# A minibinder on the sheet and flanking helix of a Streptomyces ATPase domain

The binder covered one face of a β-sheet and reached around its edge to a neighbouring helix. This surface belonged to a histidine kinase/HSP90-like ATPase domain-containing protein from Streptomyces. Every complex was modelled, and every binding outcome was a prediction, not a measurement.

Target: MSEARSWASDFLCGLSRMHPPASSDAHDDVLLVVSALSSNAFAFAPGPFTLTLGSTLSGRVHVALTDTNPTEPRPRPFDLNGCGGLGWHLINALAEQTIIGPEVDGKTVHTFLPW

Starting binder, 94 residues: SARREAARRRFEAELDAELRRLAREYPGLSDEDLRRIRNSARRSLRYELADAEDEDDDDDALLYFFVAVFFQPEGGTLIGLKIRLTLDRDDDDN

The predicted pose of the binder on its target:
Amino acid sequence: MSEARSWASDFLCGLSRMHPPASSDAHDDVLLVVSALSSNAFAFAPGPFTLTLGSTLSGRVHVALTDTNPTEPRPRPFDLNGCGGLGWHLINALAEQTIIGPEVDGKTVHTFLPW
Amino acid sequence: SARREAARRRFEAELDAELRRLAREYPGLSDEDLRRIRNSARRSLRYELADAEDEDDDDDALLYFFVAVFFQPEGGTLIGLKIRLTLDRDDDDN
Repeated sequence: MSEARSWASDFLCGLSRMHPPASSDAHDDVLLVVSALSSNAFAFAPGPFTLTLGSTLSGRVHVALTDTNPTEPRPRPFDLNGCGGLGWHLINALAEQTIIGPEVDGKTVHTFLPW
Repeated sequence: SARREAARRRFEAELDAELRRLAREYPGLSDEDLRRIRNSARRSLRYELADAEDEDDDDDALLYFFVAVFFQPEGGTLIGLKIRLTLDRDDDDN
């Protein structure tokens, strides 16, 4: 279990007290995206990474991860065994919006999930 | 708007305090590491405030959480901070 997932769970528990999620799946969906982003950074970006979670009371959760690999992520549509690449499919399936921002020596993946 | 500007100022104060704590707790962190953490937190706030730009919300609290995780693969140590920001109407307004 990654520390990033544990920290995200704490954030979401606090958020739920202020702004309960619209569906029972929302909490777990955010955790899945956190895990997928972290796993991609660990597997493909050898430098440090930072993870941020945020929300306003407008009803979205913002999960962003900045790493040191400037190469944009690529889905693997023909990898049906679930090894590698599935993290991107999961992220795109769960996030209602994904934005990739260039950084000086890396990139940031921004995802926005319903809450 | 004045509420968004106040939120930014409070966020910056909280972020600065957390980064100073992190620098003391982990003296091996470079200035570049601290700048990366700071920039990630600021970037996330910028997206949140821009996304709420057209909201007409005069009394709701802006709840804003930041979780930053720093991974150092050479040492294998995860270093992080957590910033929690709740912006409510302040009765002590000066």

Each mutant was made from the best design so far, the template. Changed residues belong to the binder, and the partners they touch belong to the target.

## The helix across the sheet

The first mutant had lysine in place of Arg36, which reached from the binder's second helix to lie against Pro48 and form a salt bridge with Asp105. It came out level in the prediction and was not kept. Lysine only grazed Asp105, though retaining the charge may have been enough.

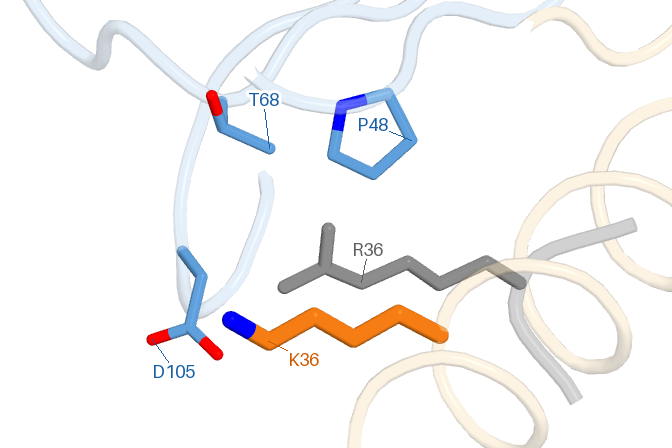
Lysine (orange) in place of Arg36 (gray), with target Pro48, Thr68 and Asp105 (blue). Dashes in these pictures mark polar contacts in a single prediction; the text goes by what most predictions agree on, which may be fewer bonds.

Next came asparagine in place of Ser44, leucine in place of Phe65 and lysine in place of Val69. The serine had hydrogen-bonded to Thr52; the other two, on the first strand, skimmed the sheet edge and helix. The mutant fell far behind in the prediction. No reliable pose emerged to show why.

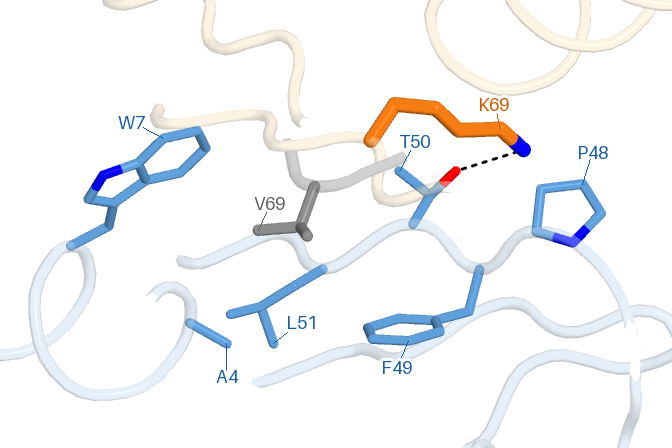
Lysine in place of Val69, with target Trp7, Thr50 and Leu51.

Lysine in place of Glu48 came with leucine in place of Phe70 and valine in place of Lys82. The originals had, respectively, hydrogen-bonded to His62, brushed Phe49 and paired with Asp10. This mutant came out ahead in the prediction and became the template. Lys48 kept the His62 bond and added a backbone bond to Leu57, Leu70 made one to Phe49, and Val82 met Trp7. Extra backbone pairing plausibly helped, though no change was isolated.

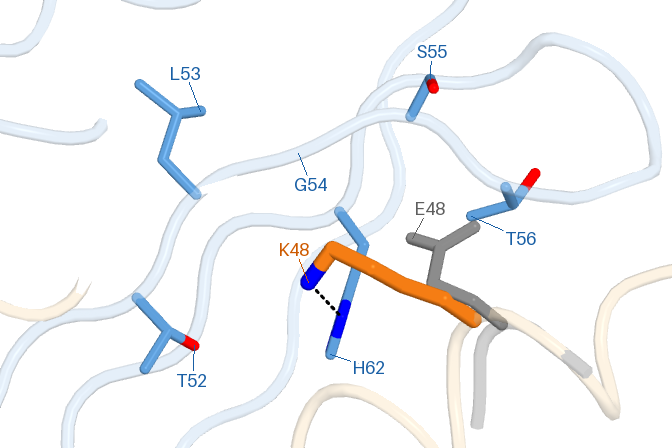
Lysine in place of Glu48, with target Gly54, Ser55, Thr56 and His62.

Histidine in place of Arg36, still the partner of Pro48 and Asp105, came out behind in the prediction. It merely brushed Thr50. Shorter than lysine and mostly neutral, it probably complemented the aspartate poorly.

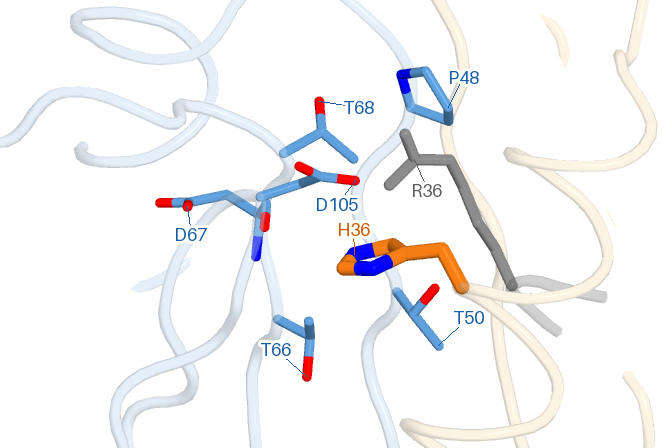
Histidine in place of Arg36, with target Pro48, Thr50 and Asp105.

## Around the helix end and its loop

Another mutant put arginine in place of Tyr47, leucine in place of Ala52 and valine in place of Tyr64. Tyr47 had rested on His62, His110 and Phe112, and Ala52 on Leu57, while Tyr64 made only glancing contacts. The prediction left it far behind, without a dependable pose. Lost aromatic packing may have contributed.

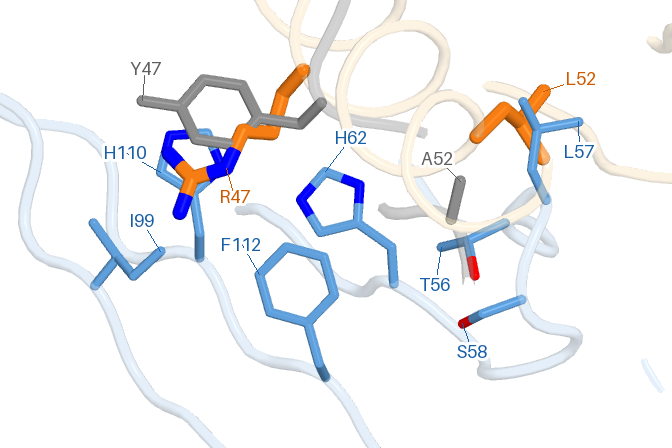
Arginine in place of Tyr47 and leucine in place of Ala52, overlaid on the template's pose, with target Leu57, His62 and Phe112.

Histidine in place of Ser40, asparagine in place of Arg43 and glutamine in place of Asp51 followed. Ser40 had bonded to Thr50, Arg43 to Thr66 and Glu103, and the loop residue Asp51 to Thr56, Leu57, Ser58 and Arg60. The mutant ended far behind in the prediction. His40 still bonded to Thr50, but Asn43 had no lasting partner and Gln51 only grazed His62, suggesting that the lost polar networks mattered.

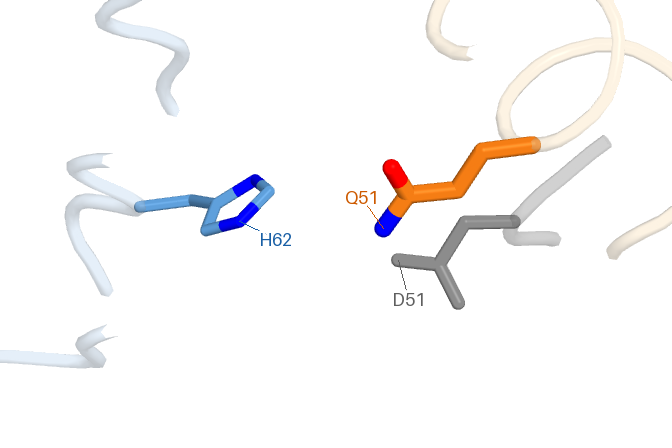
Glutamine in place of Asp51, with target His62 and the template overlaid on the new pose.

Isoleucine in place of Val82, the second strand's contact with Trp7, drew level in the prediction, so valine stayed. Isoleucine met the same ring, and its extra carbon apparently added little.

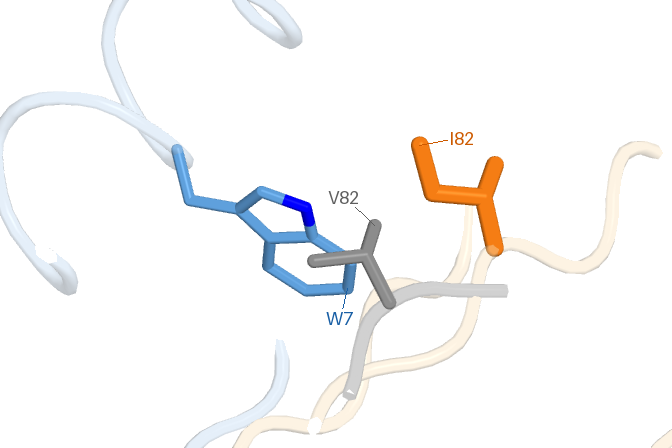
Isoleucine in place of Val82, with target Trp7 and the template overlaid on the new pose.

Glutamine in place of Ser40, histidine in place of Asp51 and tyrosine in place of Glu53 altered the partners of Thr50, Arg60 and Ser58, respectively. This mutant came out far behind in the prediction and could not be placed reliably. Removing two acidic side chains near target Arg60 was one possible cause.

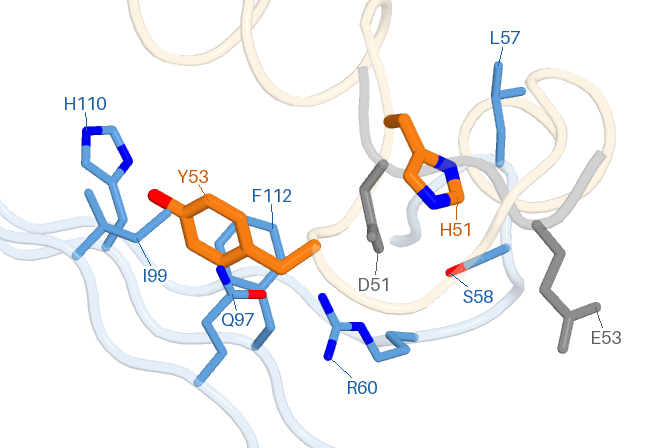
Histidine in place of Asp51 and tyrosine in place of Glu53, overlaid on the template's pose, with target Ser58 and Arg60.

Alanine in place of Lys48 shortened a side chain that had run along Gly54, Ser55 and Thr56 and bonded to His62. The prediction put it ahead, and it became the template. Ala48 retained the backbone bond to Leu57 as the binder shifted. Ser40 and Ser44 lost their hydrogen bonds, while Phe66 reached Leu15 and paired with the backbone of Ser55. A small residue seemingly let the strand settle better.

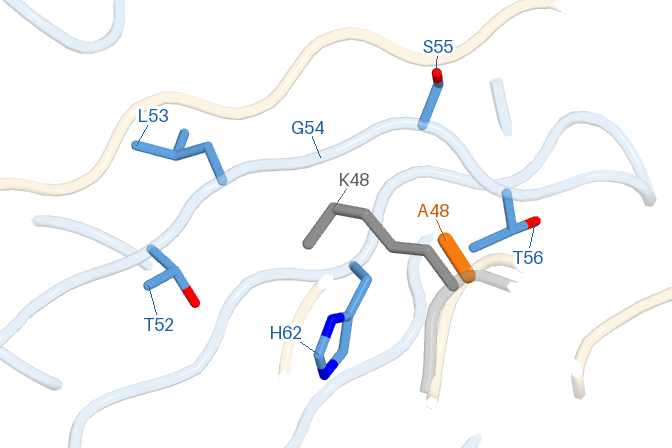
Alanine in place of Lys48, with target Gly54, Thr56 and His62.

## Along the sheet edge

Phenylalanine in place of Leu49, histidine in place of Leu63 and isoleucine in place of Leu70 were tried together. The first two leucines had touched Leu57, the third Ala4, Trp7 and Leu51. The mutant finished level in the prediction and was set aside. Phe49 held Leu57 and Ile70 kept a backbone bond to Leu51. His63 disengaged, but binder Leu62 and Leu87 reached Leu57, perhaps compensating.

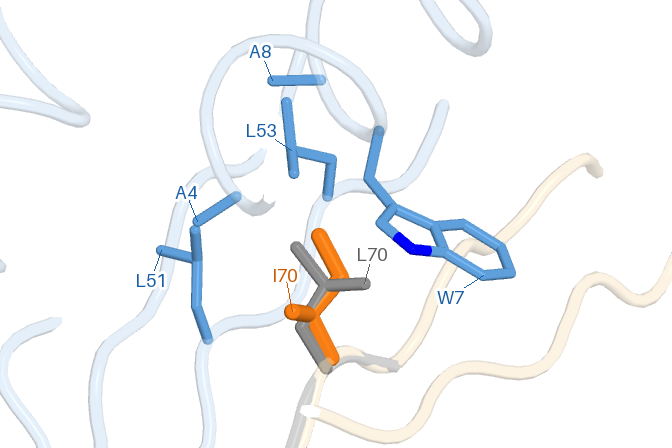
Isoleucine in place of Leu70, with target Ala4, Trp7 and Leu51.

Serine in place of Asp51, the partner of Arg60, accompanied glutamate in place of Ala68 and aspartate in place of Leu70. These strand residues had paired with the sheet while facing Phe11 and Trp7. The mutant landed far behind in the prediction, with no trustworthy pose. Burying acids against aromatic rings was probably costly, as losing the salt bridge may have been.

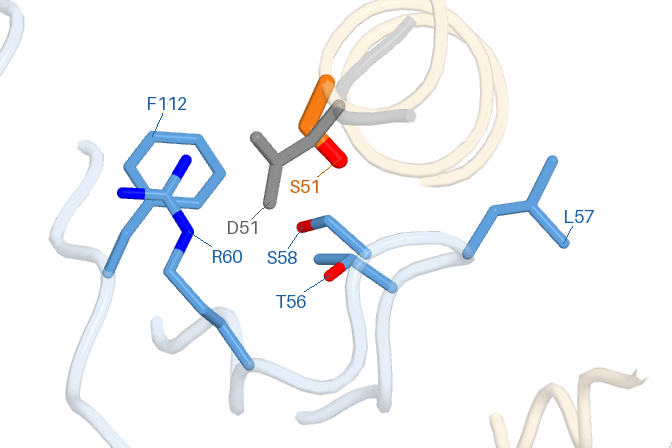
Serine in place of Asp51, with target Thr56, Ser58 and Arg60.

Then came leucine in place of Tyr47, isoleucine in place of Leu70 and valine in place of Gly80. Tyr47 had hydrogen-bonded to His110 within its aromatic patch, Leu70 had paired with Leu51, and Gly80 had grazed Trp7. The prediction placed this mutant far behind. In a shifted pose, Leu47 touched only His110, Ile70 paired with Phe49, and Val80 met Trp7. Isoleucine had been tolerated before, making the other changes likelier causes.

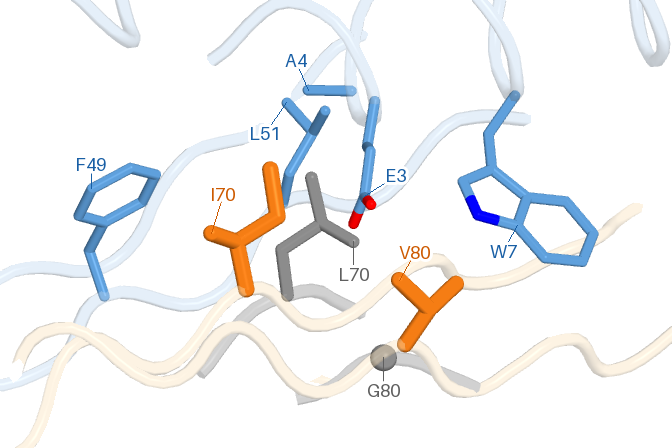
Isoleucine in place of Leu70 and valine in place of Gly80, with target Trp7 and Phe49 and the template overlaid on the new pose.

Tyrosine in place of both Arg36 and Ala48 came with methionine in place of Gln72. Arg36 had bridged to Asp105, and the others had made backbone bonds to Leu57 and Phe49. The mutant came out far behind in the prediction. Tyr36 lay on Pro48, Tyr48 bonded to Gly54 and His62, and Met72 touched Phe42. The binder moved and both earlier backbone bonds vanished, possibly because of bulk at position 48.

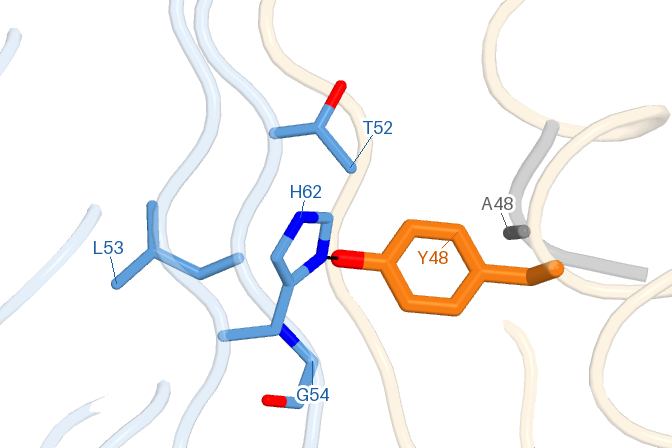
Tyrosine in place of Ala48, with target Gly54 and His62 and the template overlaid on the new pose.

## The flanking helix and the sheet face

Lysine in place of Arg35, valine in place of Leu62 and lysine in place of Val82 came next. Only Val82 had a steady partner, Trp7. The mutant moved ahead in the prediction and became the template. Lys82 lay against Trp7 and recovered the Asp10 salt bridge, while the other two stayed unengaged. That bridge could explain the gain, but lysine was not tested alone.

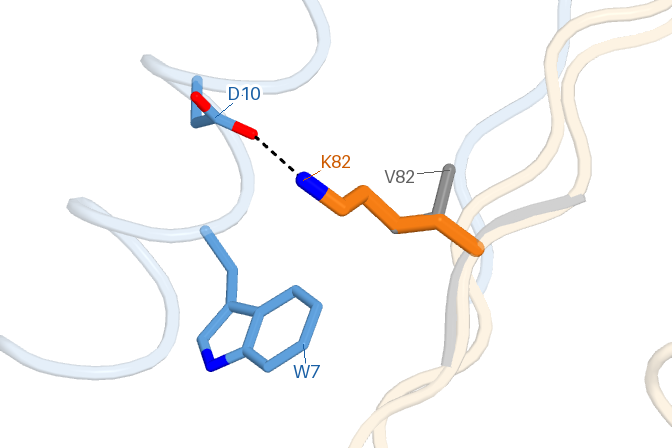
Lysine in place of Val82, with target Trp7 and Asp10.

Glutamate in place of Phe66 removed a ring nestled among Phe11, Gly14, Leu15 and Met18. It fell behind in the prediction. Backbone bonds to Ser55 survived, but only Phe11 remained of the packing partners, presumably because a carboxylate suited this greasy patch poorly.

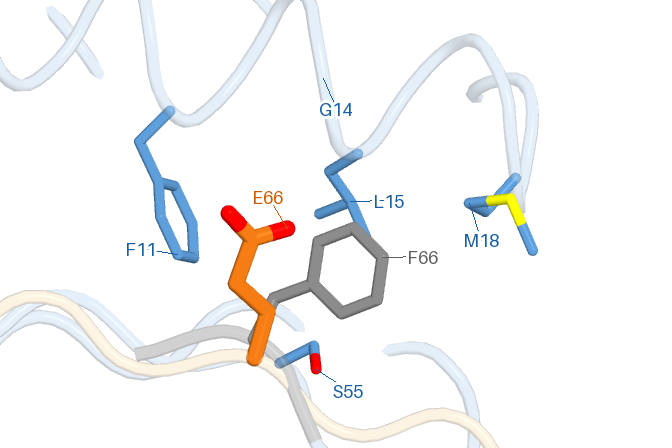
Glutamate in place of Phe66, with target Phe11, Leu15 and Met18.

Alanine in place of Arg43, tyrosine in place of Ala48 and leucine in place of Glu74 changed the partners of Glu103, Leu57 and Gly47, respectively. The prediction had this mutant far behind. The pose shifted, with Tyr48 on His62, Ala43 scarcely in contact and Leu74 free. Both the lost salt bridge and the added bulk may have hurt.

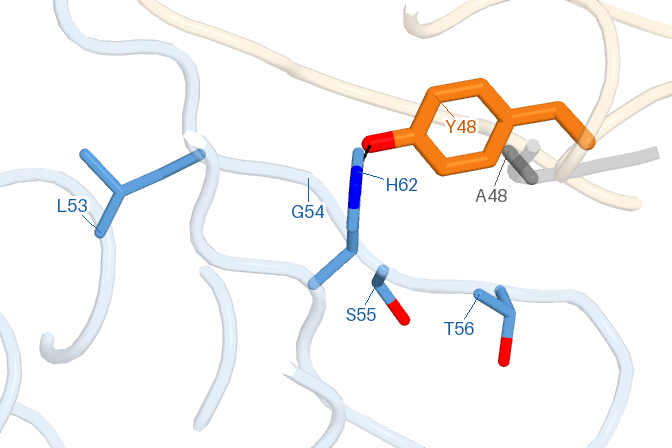
Tyrosine in place of Ala48, with target Gly54, Thr56 and His62.

Arginine in place of Tyr47 was combined with aspartate in place of Glu53 and alanine in place of Gly80. The old residues had met the aromatic patch, Ser58 and, faintly, Trp7. This mutant came out behind in the prediction. Asp53 kept Ser58 and Ala80 touched Trp7. Arg47 covered the patch without the His110 hydrogen bond, and Arg36 lost its salt bridge, suggesting a less well seated helix.

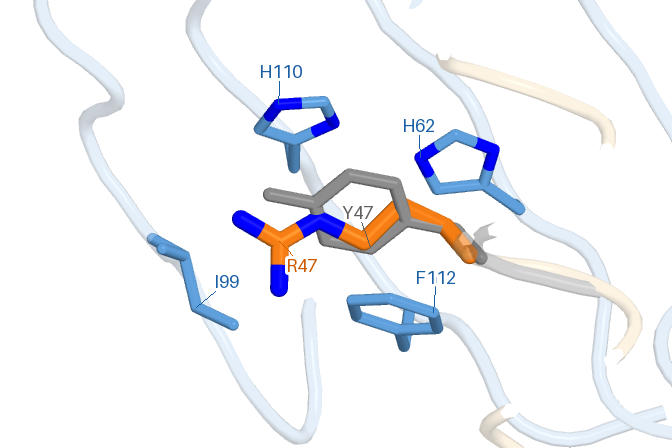
Arginine in place of Tyr47, with target His62, Ile99, His110 and Phe112.

Tryptophan in place of Gly80, which had hardly reached Trp7, came out far behind in the prediction. The new ring met Glu3 and Trp7, but Tyr47 lost its His110 bond and Phe65 left Leu57. Bulk here apparently disturbed distant contacts.

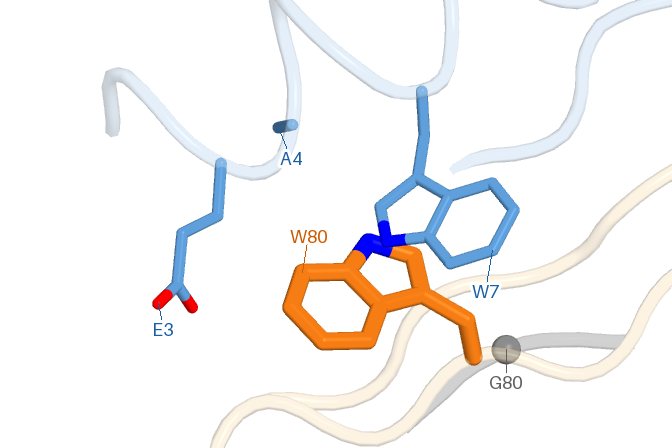
Tryptophan in place of Gly80, with target Glu3 and Trp7.

## The whole interface

The best design came out far ahead of the start in the prediction, with a confidently modelled interface. It carried lysine in place of Arg35, alanine in place of Glu48, valine in place of Leu62 and leucine in place of Phe70, with Lys82 restored.

Best design: SARREAARRRFEAELDAELRRLAREYPGLSDEDLKRIRNSARRSLRYALADAEDEDDDDDAVLYFFVAVLFQPEGGTLIGLKIRLTLDRDDDDN

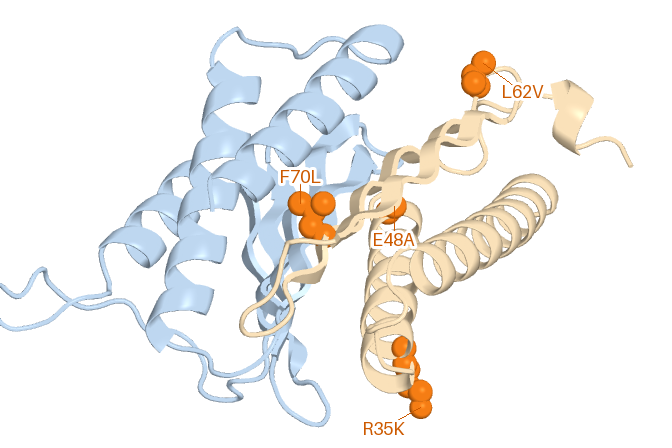
The final complex, with the target pale blue, the binder pale orange and side chains differing from the start as orange spheres.

The predictions favored a binder strand paired with the target's sheet edge, turning hydrophobic Phe66, Ala68 and Leu70 toward the flanking helix, where Lys82 met both Trp7 and Asp10. On the binder's helix they favored positive charges at 36 and 43, facing Asp105 and Glu103, tyrosine at 47 on the aromatic patch, and a small residue at 48. In the loop, Asp51 supplied hydrogen bonds and a charge to match target Arg60. They disfavored acids on the strand's hydrophobic face and bulky rings at 48 or 80, although much of this evidence came from combined changes.